Designing a minibinder against a putative inorganic diphosphatase

The target is a putative inorganic diphosphatase from a Vulcanimicrobiota bacterium, possibly just one domain of the full protein. The site combines a largely nonpolar helical face with neighboring loops rich in charged residues. All structures here are models, and the changes in binding are computed estimates that no experiment has checked.

Target sequence: MEYDAILFDLFGTLVDDEGRAIEGAAELLVRLGGYKRALVTSCGRGLAVGLLRHAGLPAFEILVTADDVEANKPAPDGYLAAAKLLDIVPERCLVVEDSQQGIAAARAAGMDVVAVLRGRERGFALAATHAFKSLVHFGDALQVGPNSRVRL

Starting binder, 72 residues: MRMELRRAEDGRLELHISSRRHKPLVLRGDRNRVEALREFKAALEERARRDPRARALYEVAIDVLDYVLARA

The two are predicted to dock like this:
Amino acid sequence: MEYDAILFDLFGTLVDDEGRAIEGAAELLVRLGGYKRALVTSCGRGLAVGLLRHAGLPAFEILVTADDVEANKPAPDGYLAAAKLLDIVPERCLVVEDSQQGIAAARAAGMDVVAVLRGRERGFALAATHAFKSLVHFGDALQVGPNSRVRL
Amino acid sequence: MRMELRRAEDGRLELHISSRRHKPLVLRGDRNRVEALREFKAALEERARRDPRARALYEVAIDVLDYVLARA
Repeated sequence: MEYDAILFDLFGTLVDDEGRAIEGAAELLVRLGGYKRALVTSCGRGLAVGLLRHAGLPAFEILVTADDVEANKPAPDGYLAAAKLLDIVPERCLVVEDSQQGIAAARAAGMDVVAVLRGRERGFALAATHAFKSLVHFGDALQVGPNSRVRL
Repeated sequence: MRMELRRAEDGRLELHISSRRHKPLVLRGDRNRVEALREFKAALEERARRDPRARALYEVAIDVLDYVLARA
């Protein structure tokens, strides 16, 4: 299970309900520095950048926001746009999500998706390819290799 | 938490804030972006004073709006 890009959701995945970085988010994003990654969010660009800054998280060079697509999650548009900007086929992308609508968007885009449960039961995440209790658990399972490749 | 800016059918700007622990909030502002953002900030400042339970949420939203306003 190798991937060429990781596509992150913002809310509930990287930033919590108080606008703080979710545990493990900053460390994971630093570790993925130099690898193909993107942020895909249903909020606007200014708000997304503002929240990343507030949370002390690194900027994303590839950022797909509500301003960039016609249809939001659960439509696949955002994830497909991110894959296109990264020049990576959907089958080689791994999505990280915390919501049923975001998981549905990833699956509709033809992508594997990790659900981050954060204390919730798995029912919302039955369509996910993988599920982890937390972003830290996902990060521990993720192997970051040379040449922009990652493995679960 | 989620924050979203939307245009209403009448052209007014709306700020939508939601989270798992607080009731959804929708603020409606002016058609002009800068004026609407200022109105949202003022409204959130007032709510932060009146609602200690959601104060932290509103203060994050204010900080984000300050960032956006500085670049408007």

The target's helical face presents G46, L47, V49, G50, L51, R53 and H54, and its loops supply F11, D16 to G19, S42, C43 and R118. The binder lays its second helix along that face and runs its first strand past target F11, S42 and L47. Its N-terminus and the loop around its position 20 meet target D17 and E18.

1. The design is M3I, in the binder's first strand, where the methionine rests against target L47. Predicted affinity is higher, and this becomes the running best. Isoleucine keeps the same contact, so the gain may come from a stiffer, β-branched side chain that suits a strand.

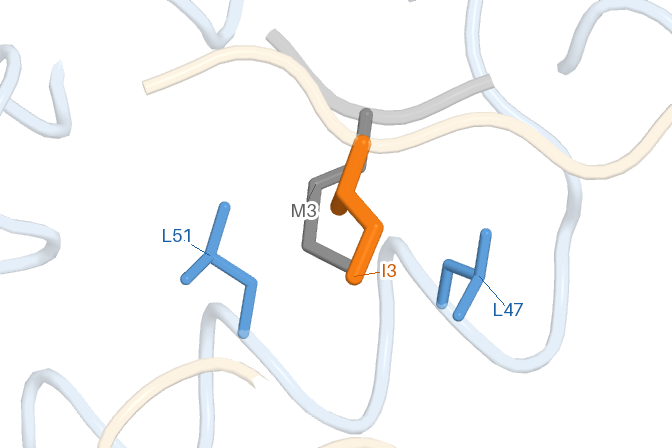
M3I beside target L47 and L51, with the old side chain gray, the new one orange and target residues blue. Dashes in these pictures mark polar contacts in a single prediction; a bond that most other predictions lack is treated as absent in the text.

2. A70S changes a residue near the end of the binder's second helix that has no lasting contact with the target. The design is superior by the score and is carried forward. Serine makes no steady contact either. Binder R20 no longer sits near target R120, a like charge, but the contacts offer no direct explanation.

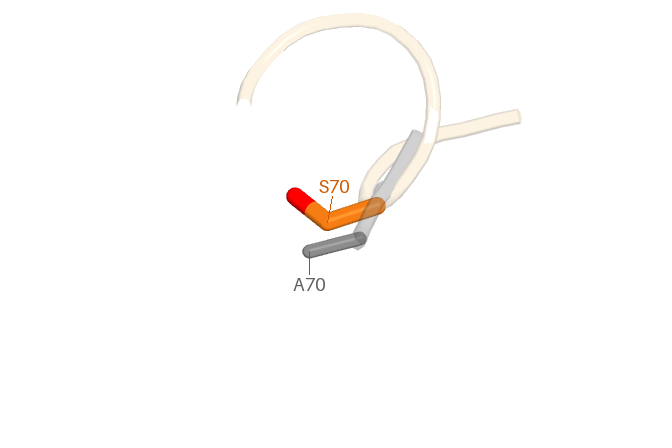
A70S, with no target residue near enough to draw.

3. E4M+V60A replaces a strand glutamate hydrogen-bonded to target S42 and a helix valine lying against target H54. Predicted affinity rises, and both edits enter the running best. Binder M4 now nestles against target S42 and C43, while A60 still reaches H54. Added nonpolar contact or a closer fit of the helix could be responsible; the two cannot be separated.

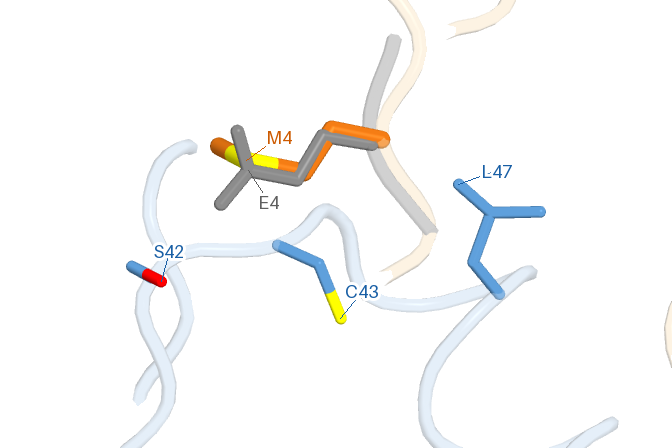
E4M with target S42, C43 and L47.

4. Next comes S19E+L57K+V68M. Binder S19 touches target D17, L57 grazes D17 and E18, and V68 sits against G46 and L47. The design is far inferior by the score and is dropped. The model cannot place it reliably on the target. A glutamate beside D17 could be repelled, and methionine may be too long for its spot, but neither is tested alone.

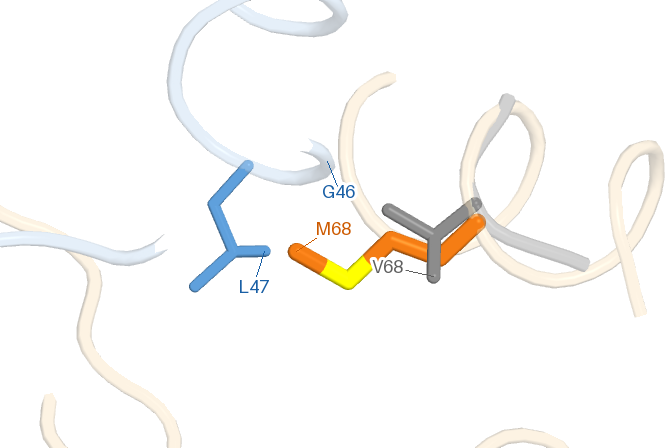
V68M laid onto the earlier design's pose, with target G46 and L47.

5. R2Q changes the strand arginine that lies against target F11 and hydrogen-bonds to target S42. Predicted affinity falls, so arginine stays. Glutamine keeps the F11 contact but loses the bond to S42, and binder R20 loses its backbone bond to target D17. Arginine's reach and hydrogen-bond donors probably matter here.

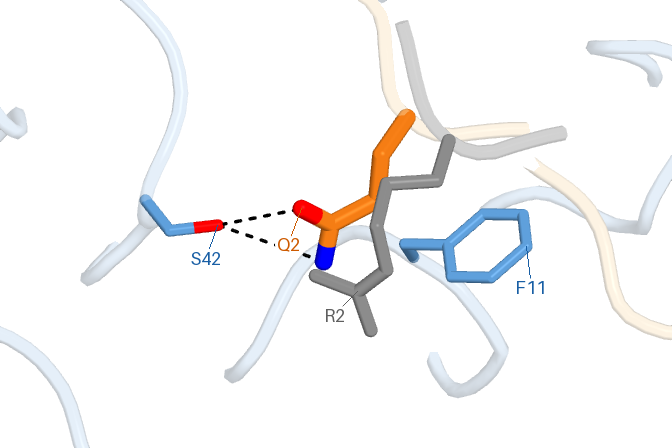
R2Q with target F11 and S42.

6. R47K lies in the binder's first helix, where the arginine has no persistent partner on the target. The score is essentially unchanged, and the edit is not kept. Lysine also stays clear of the target and preserves the charge, which likely explains the indifference.

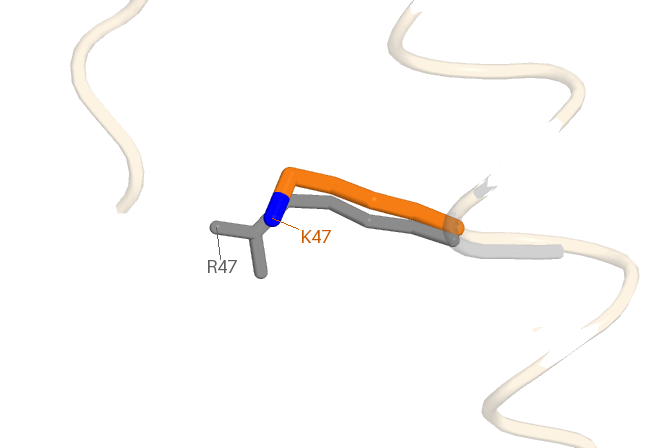
R47K, with no target residue within drawing range.

7. R20L+A60R+L65F spans the binder's loop and second helix. Its R20 forms a backbone hydrogen bond to target D17 and a salt bridge with D98, close to R118 and R120; its A60 meets target H54, and its L65 brushes L47. Predicted affinity is much lower, and the running best stands. No dependable binding mode emerges. Leucine cannot form the salt bridge, and the larger helix residues may crowd the interface, though the blame cannot be divided.

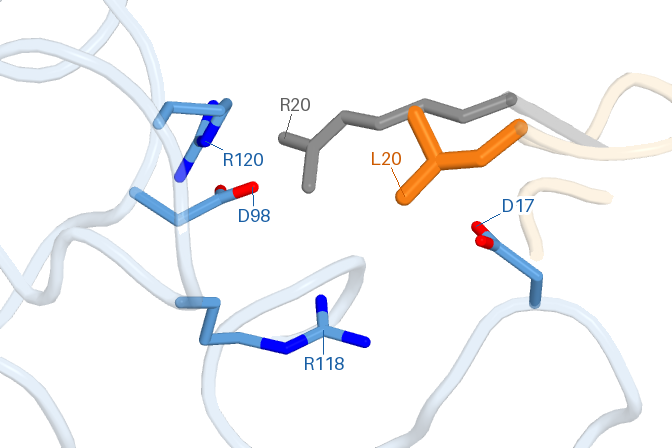
R20L laid onto the earlier design's pose, with target D17, D98, R118 and R120.

8. L57F enlarges a binder helix residue that only skims target D17 and E18. By the score the design is level with the running best, which is retained. Phenylalanine makes the same glancing contacts, and binder A56 loses touch with target E18. An aromatic ring seems to have little to gain beside these acids.

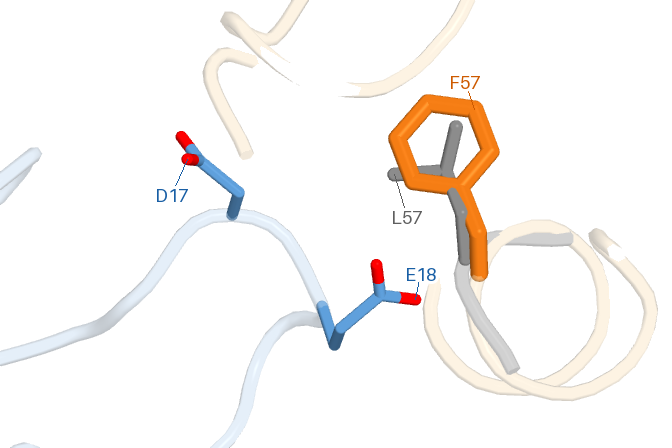
L57F with target D17 and E18.

9. R20K alters the binder arginine that bridges to target D98 and bonds through the backbone to target D17. The design is inferior by the score and is set aside. Lysine touches D17 and remains near target R120, but both the bridge and the backbone bond are gone. In this pose, positive charge alone appears insufficient without arginine's longer, forked tip.

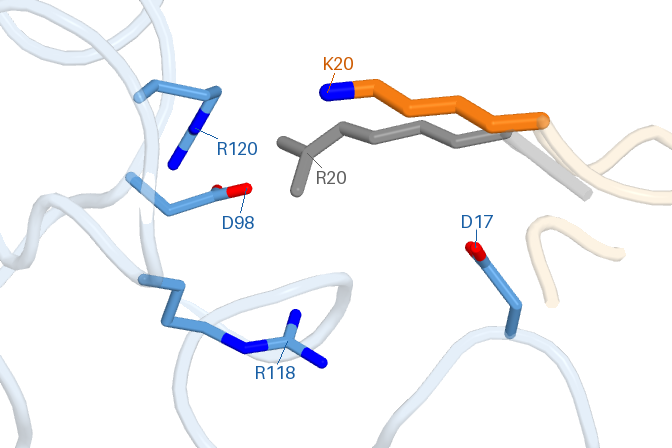
R20K with target D17, D98, R118 and R120.

10. R20A+L57P changes that same arginine, partner of target D17 and D98, and the leucine at the fringe of target D17 and E18. Predicted affinity drops sharply, and neither edit is kept. Binder A20 holds the backbone bond but has no salt bridge, and binder H22 loses its hydrogen bond to target E18. Proline's contacts resemble leucine's, yet it may also distort the helix.

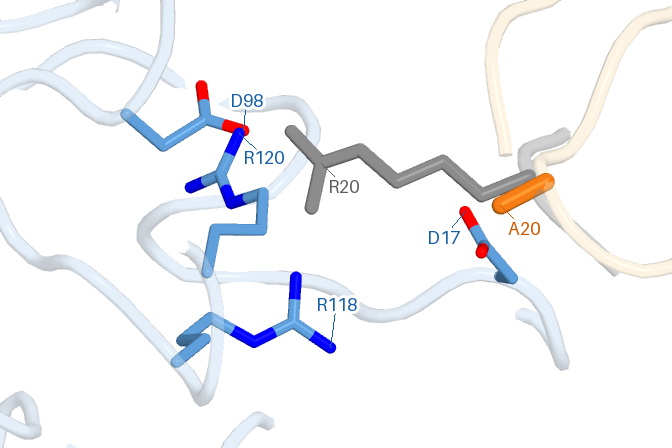
R20A with target D17, D98, R118 and R120.

11. In M4E+R21K+V64A, binder M4 starts against target S42 and C43, R21 in a salt bridge with D17, and V64 against L47, G50 and L51. The design is far superior by the score and becomes the running best. The restored E4 only brushes target L47, and K21 only brushes E18. Binder A64 keeps all of valine's partners, while M1 gives up backbone-to-backbone bonds with target D16 and D17 and gains contact with F11. Alanine opposite a glycine may let the helices sit closer, although no edit is isolated.

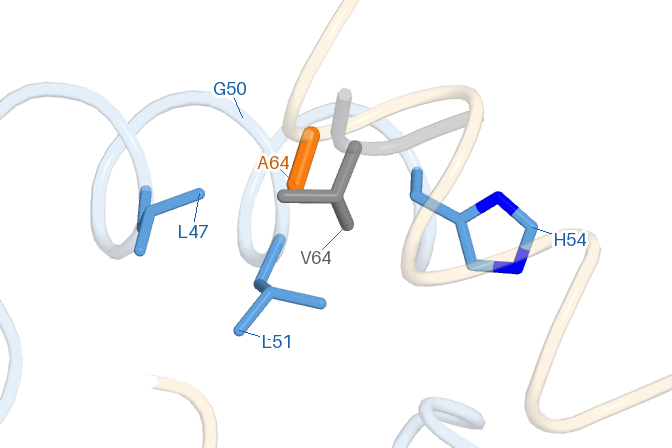
V64A with target L47, G50, L51 and H54.

12. R2E+K21E+V68P involves the binder's hydrogen bond to target S42, its light contact with E18, and its seat on G46 and L47, respectively. Predicted affinity is far lower, and the design is discarded. Its position on the target is uncertain. Two charge reversals make the binder more negative near an acidic loop, and proline could disrupt the contacting helix; any of these might contribute.

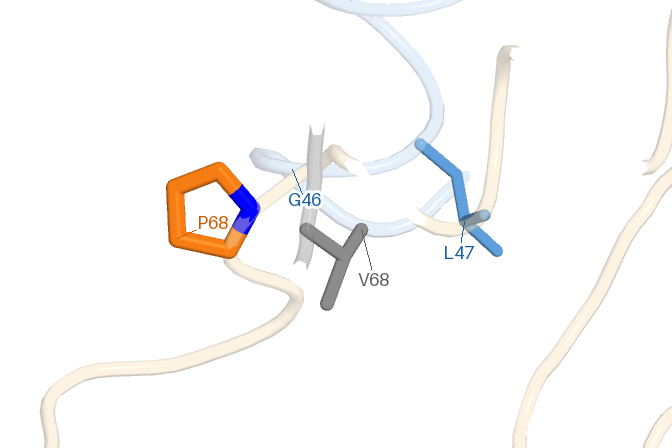
V68P laid onto the earlier design's pose, with target G46 and L47.

13. D63S shortens a binder helix residue that touches and hydrogen-bonds to target H54. Predicted affinity hardly moves, and aspartate is retained. Serine makes both interactions, suggesting that a small polar group suffices and the negative charge is dispensable.

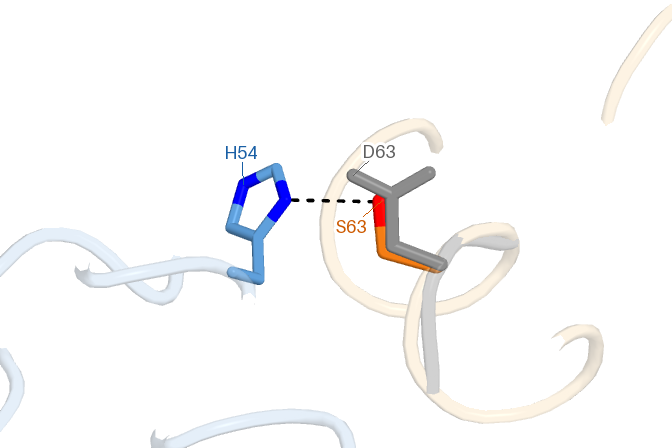
D63S with target H54.

14. R2I+A64V replaces the arginine bonded to target S42 and the alanine facing target L47, G50 and L51. By the score this is far inferior, so the running best holds. Binder I2 touches target F11 but cannot bond to S42. Binder V64 has alanine's partners, while Y67 loses contact with target G46, as might happen if valine props the helix away. The missing hydrogen bond could matter as well.

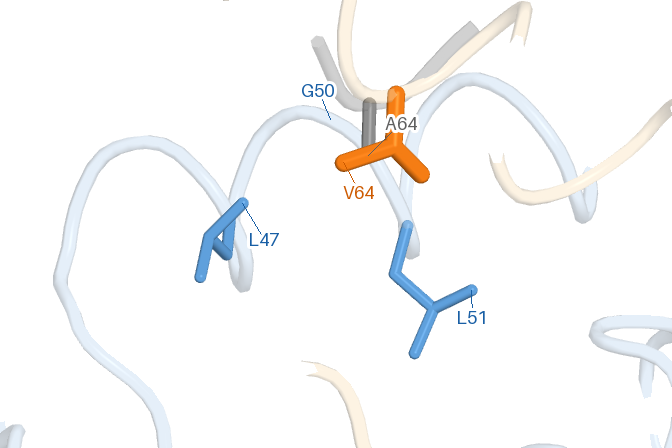
A64V with target L47, G50 and L51.

15. M1D+A56E changes binder M1, which lies among target F11, D17 and L51 with a backbone bond to D17, and binder A56, which touches target E18. Predicted affinity falls steeply, and both edits are dropped. The model finds no convincing placement. Each edit brings a carboxylate toward the acidic loop, and aspartate also removes a nonpolar contact surface, so either could be costly.

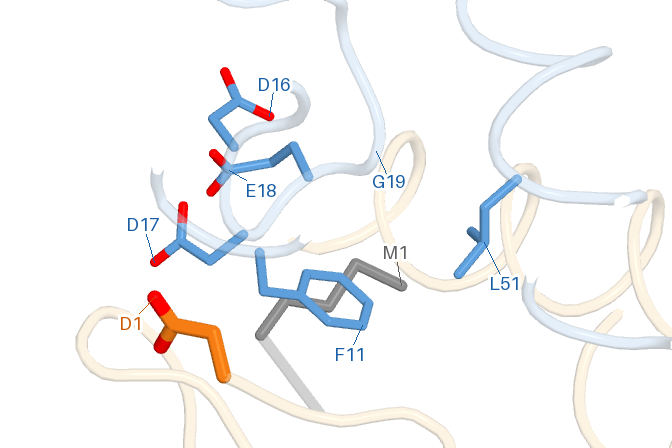
M1D with target F11, D16, D17, E18, G19 and L51.

16. E14V sits in the binder's second strand, where the glutamate makes no regular contact with the target. The score stays about the same, and the edit is not adopted. Valine is also out of contact, so this position probably has little bearing on the interface.

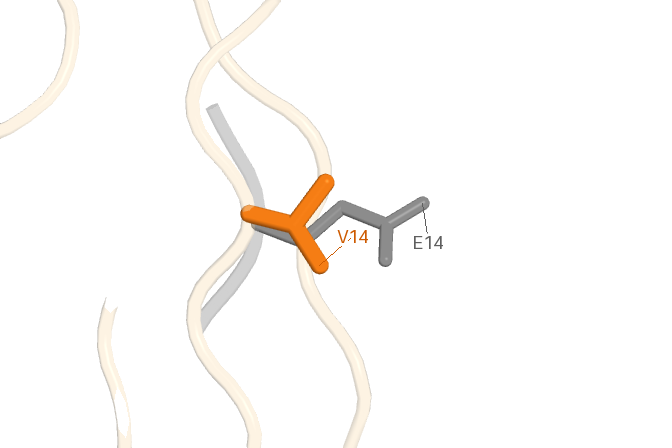
E14V, with no target residue close enough to show.

17. A56L+A64V enlarges two binder alanines, the first against target E18 and the second against L47, G50 and L51. The design is inferior by the score and goes no further. Both new residues keep those partners, but binder M1 loses target F11 and L51 and regains a backbone bond with D16. That bond accompanies V64 in design 14 too, hinting that bulk here shifts the binder, though L56 may share the cost.

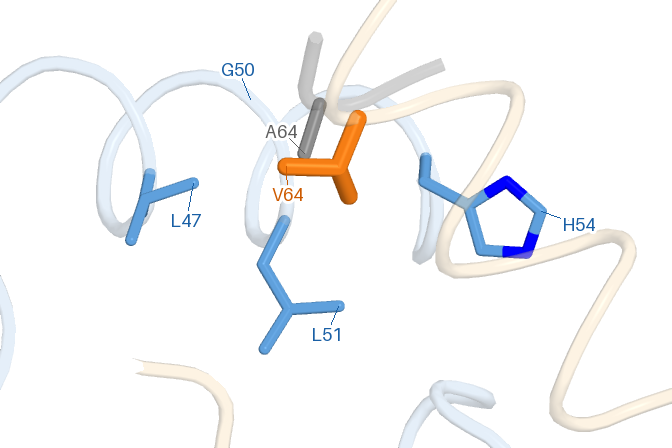
A64V with target L47, G50, L51 and H54.

18. R20K+E39Q changes binder R20, now salt-bridged to target D17 and near R118, and binder E39, a first-helix residue with no steady target contact. Predicted affinity is comparable, and the running best is unchanged. Binder K20 makes a backbone bond to target D17, S19 and K21 also bond to it, and Q39 stays out of contact. Unlike in design 9, there is no bridge to target D98 to lose, which may explain why lysine is tolerated, although an effect of E39Q cannot be excluded.

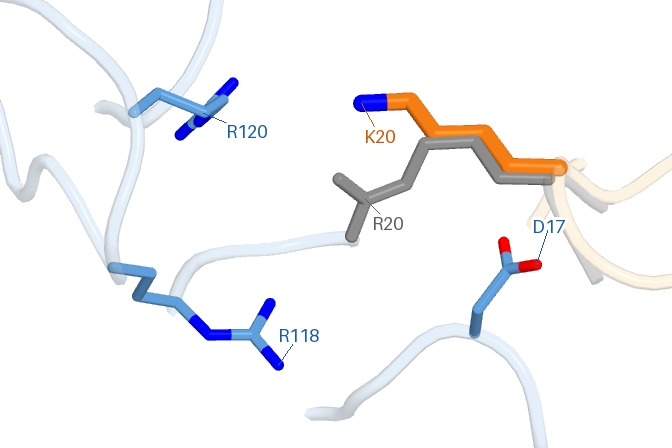
R20K with target D17, R118 and R120.

The best overall is design 11, which differs from the start by M3I+R21K+V60A+V64A+A70S. Its predicted affinity is far higher than the starting binder's, and its interface is modeled with confidence.

Final sequence: MRIELRRAEDGRLELHISSRKHKPLVLRGDRNRVEALREFKAALEERARRDPRARALYEAAIDALDYVLSRA

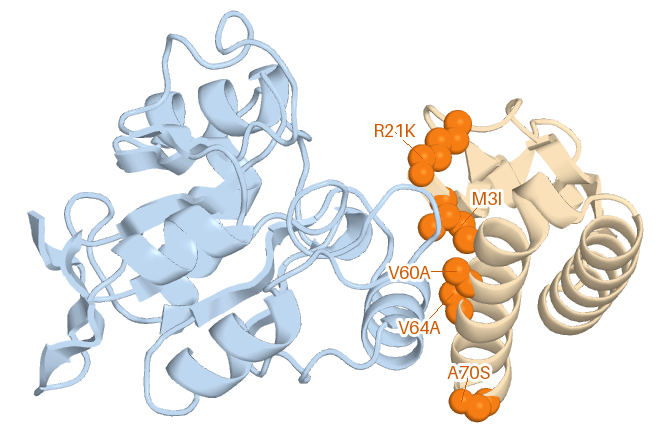
The final complex, with the target pale blue, the binder pale orange and side chains that differ from the start as orange spheres.

The predictions favor a binder helix that lies close against the target's glycine-bearing face. Alanine suits binder positions 60 and 64, opposite target H54 and G50, although neither edit was tested alone. Binder V68 covers target G46 and L47, Y67 stretches from G46 to R53, and position 63 accepts aspartate or serine as a hydrogen-bond partner for H54.

At the binder's N-terminal end, the models favor nonpolar M1 against target F11 and L51, arginine at position 2 to reach target S42, and I3 and L5 against target L47. In the binder's loop, arginine is the safer choice at position 20, facing target D17, with lysine tolerated in only one setting, while H22 bonds to target E18. On the evidence of combined edits, the things to avoid are new acidic residues near target D17 and E18, extra bulk at binder positions 60 and 64, and proline in the contacting helix.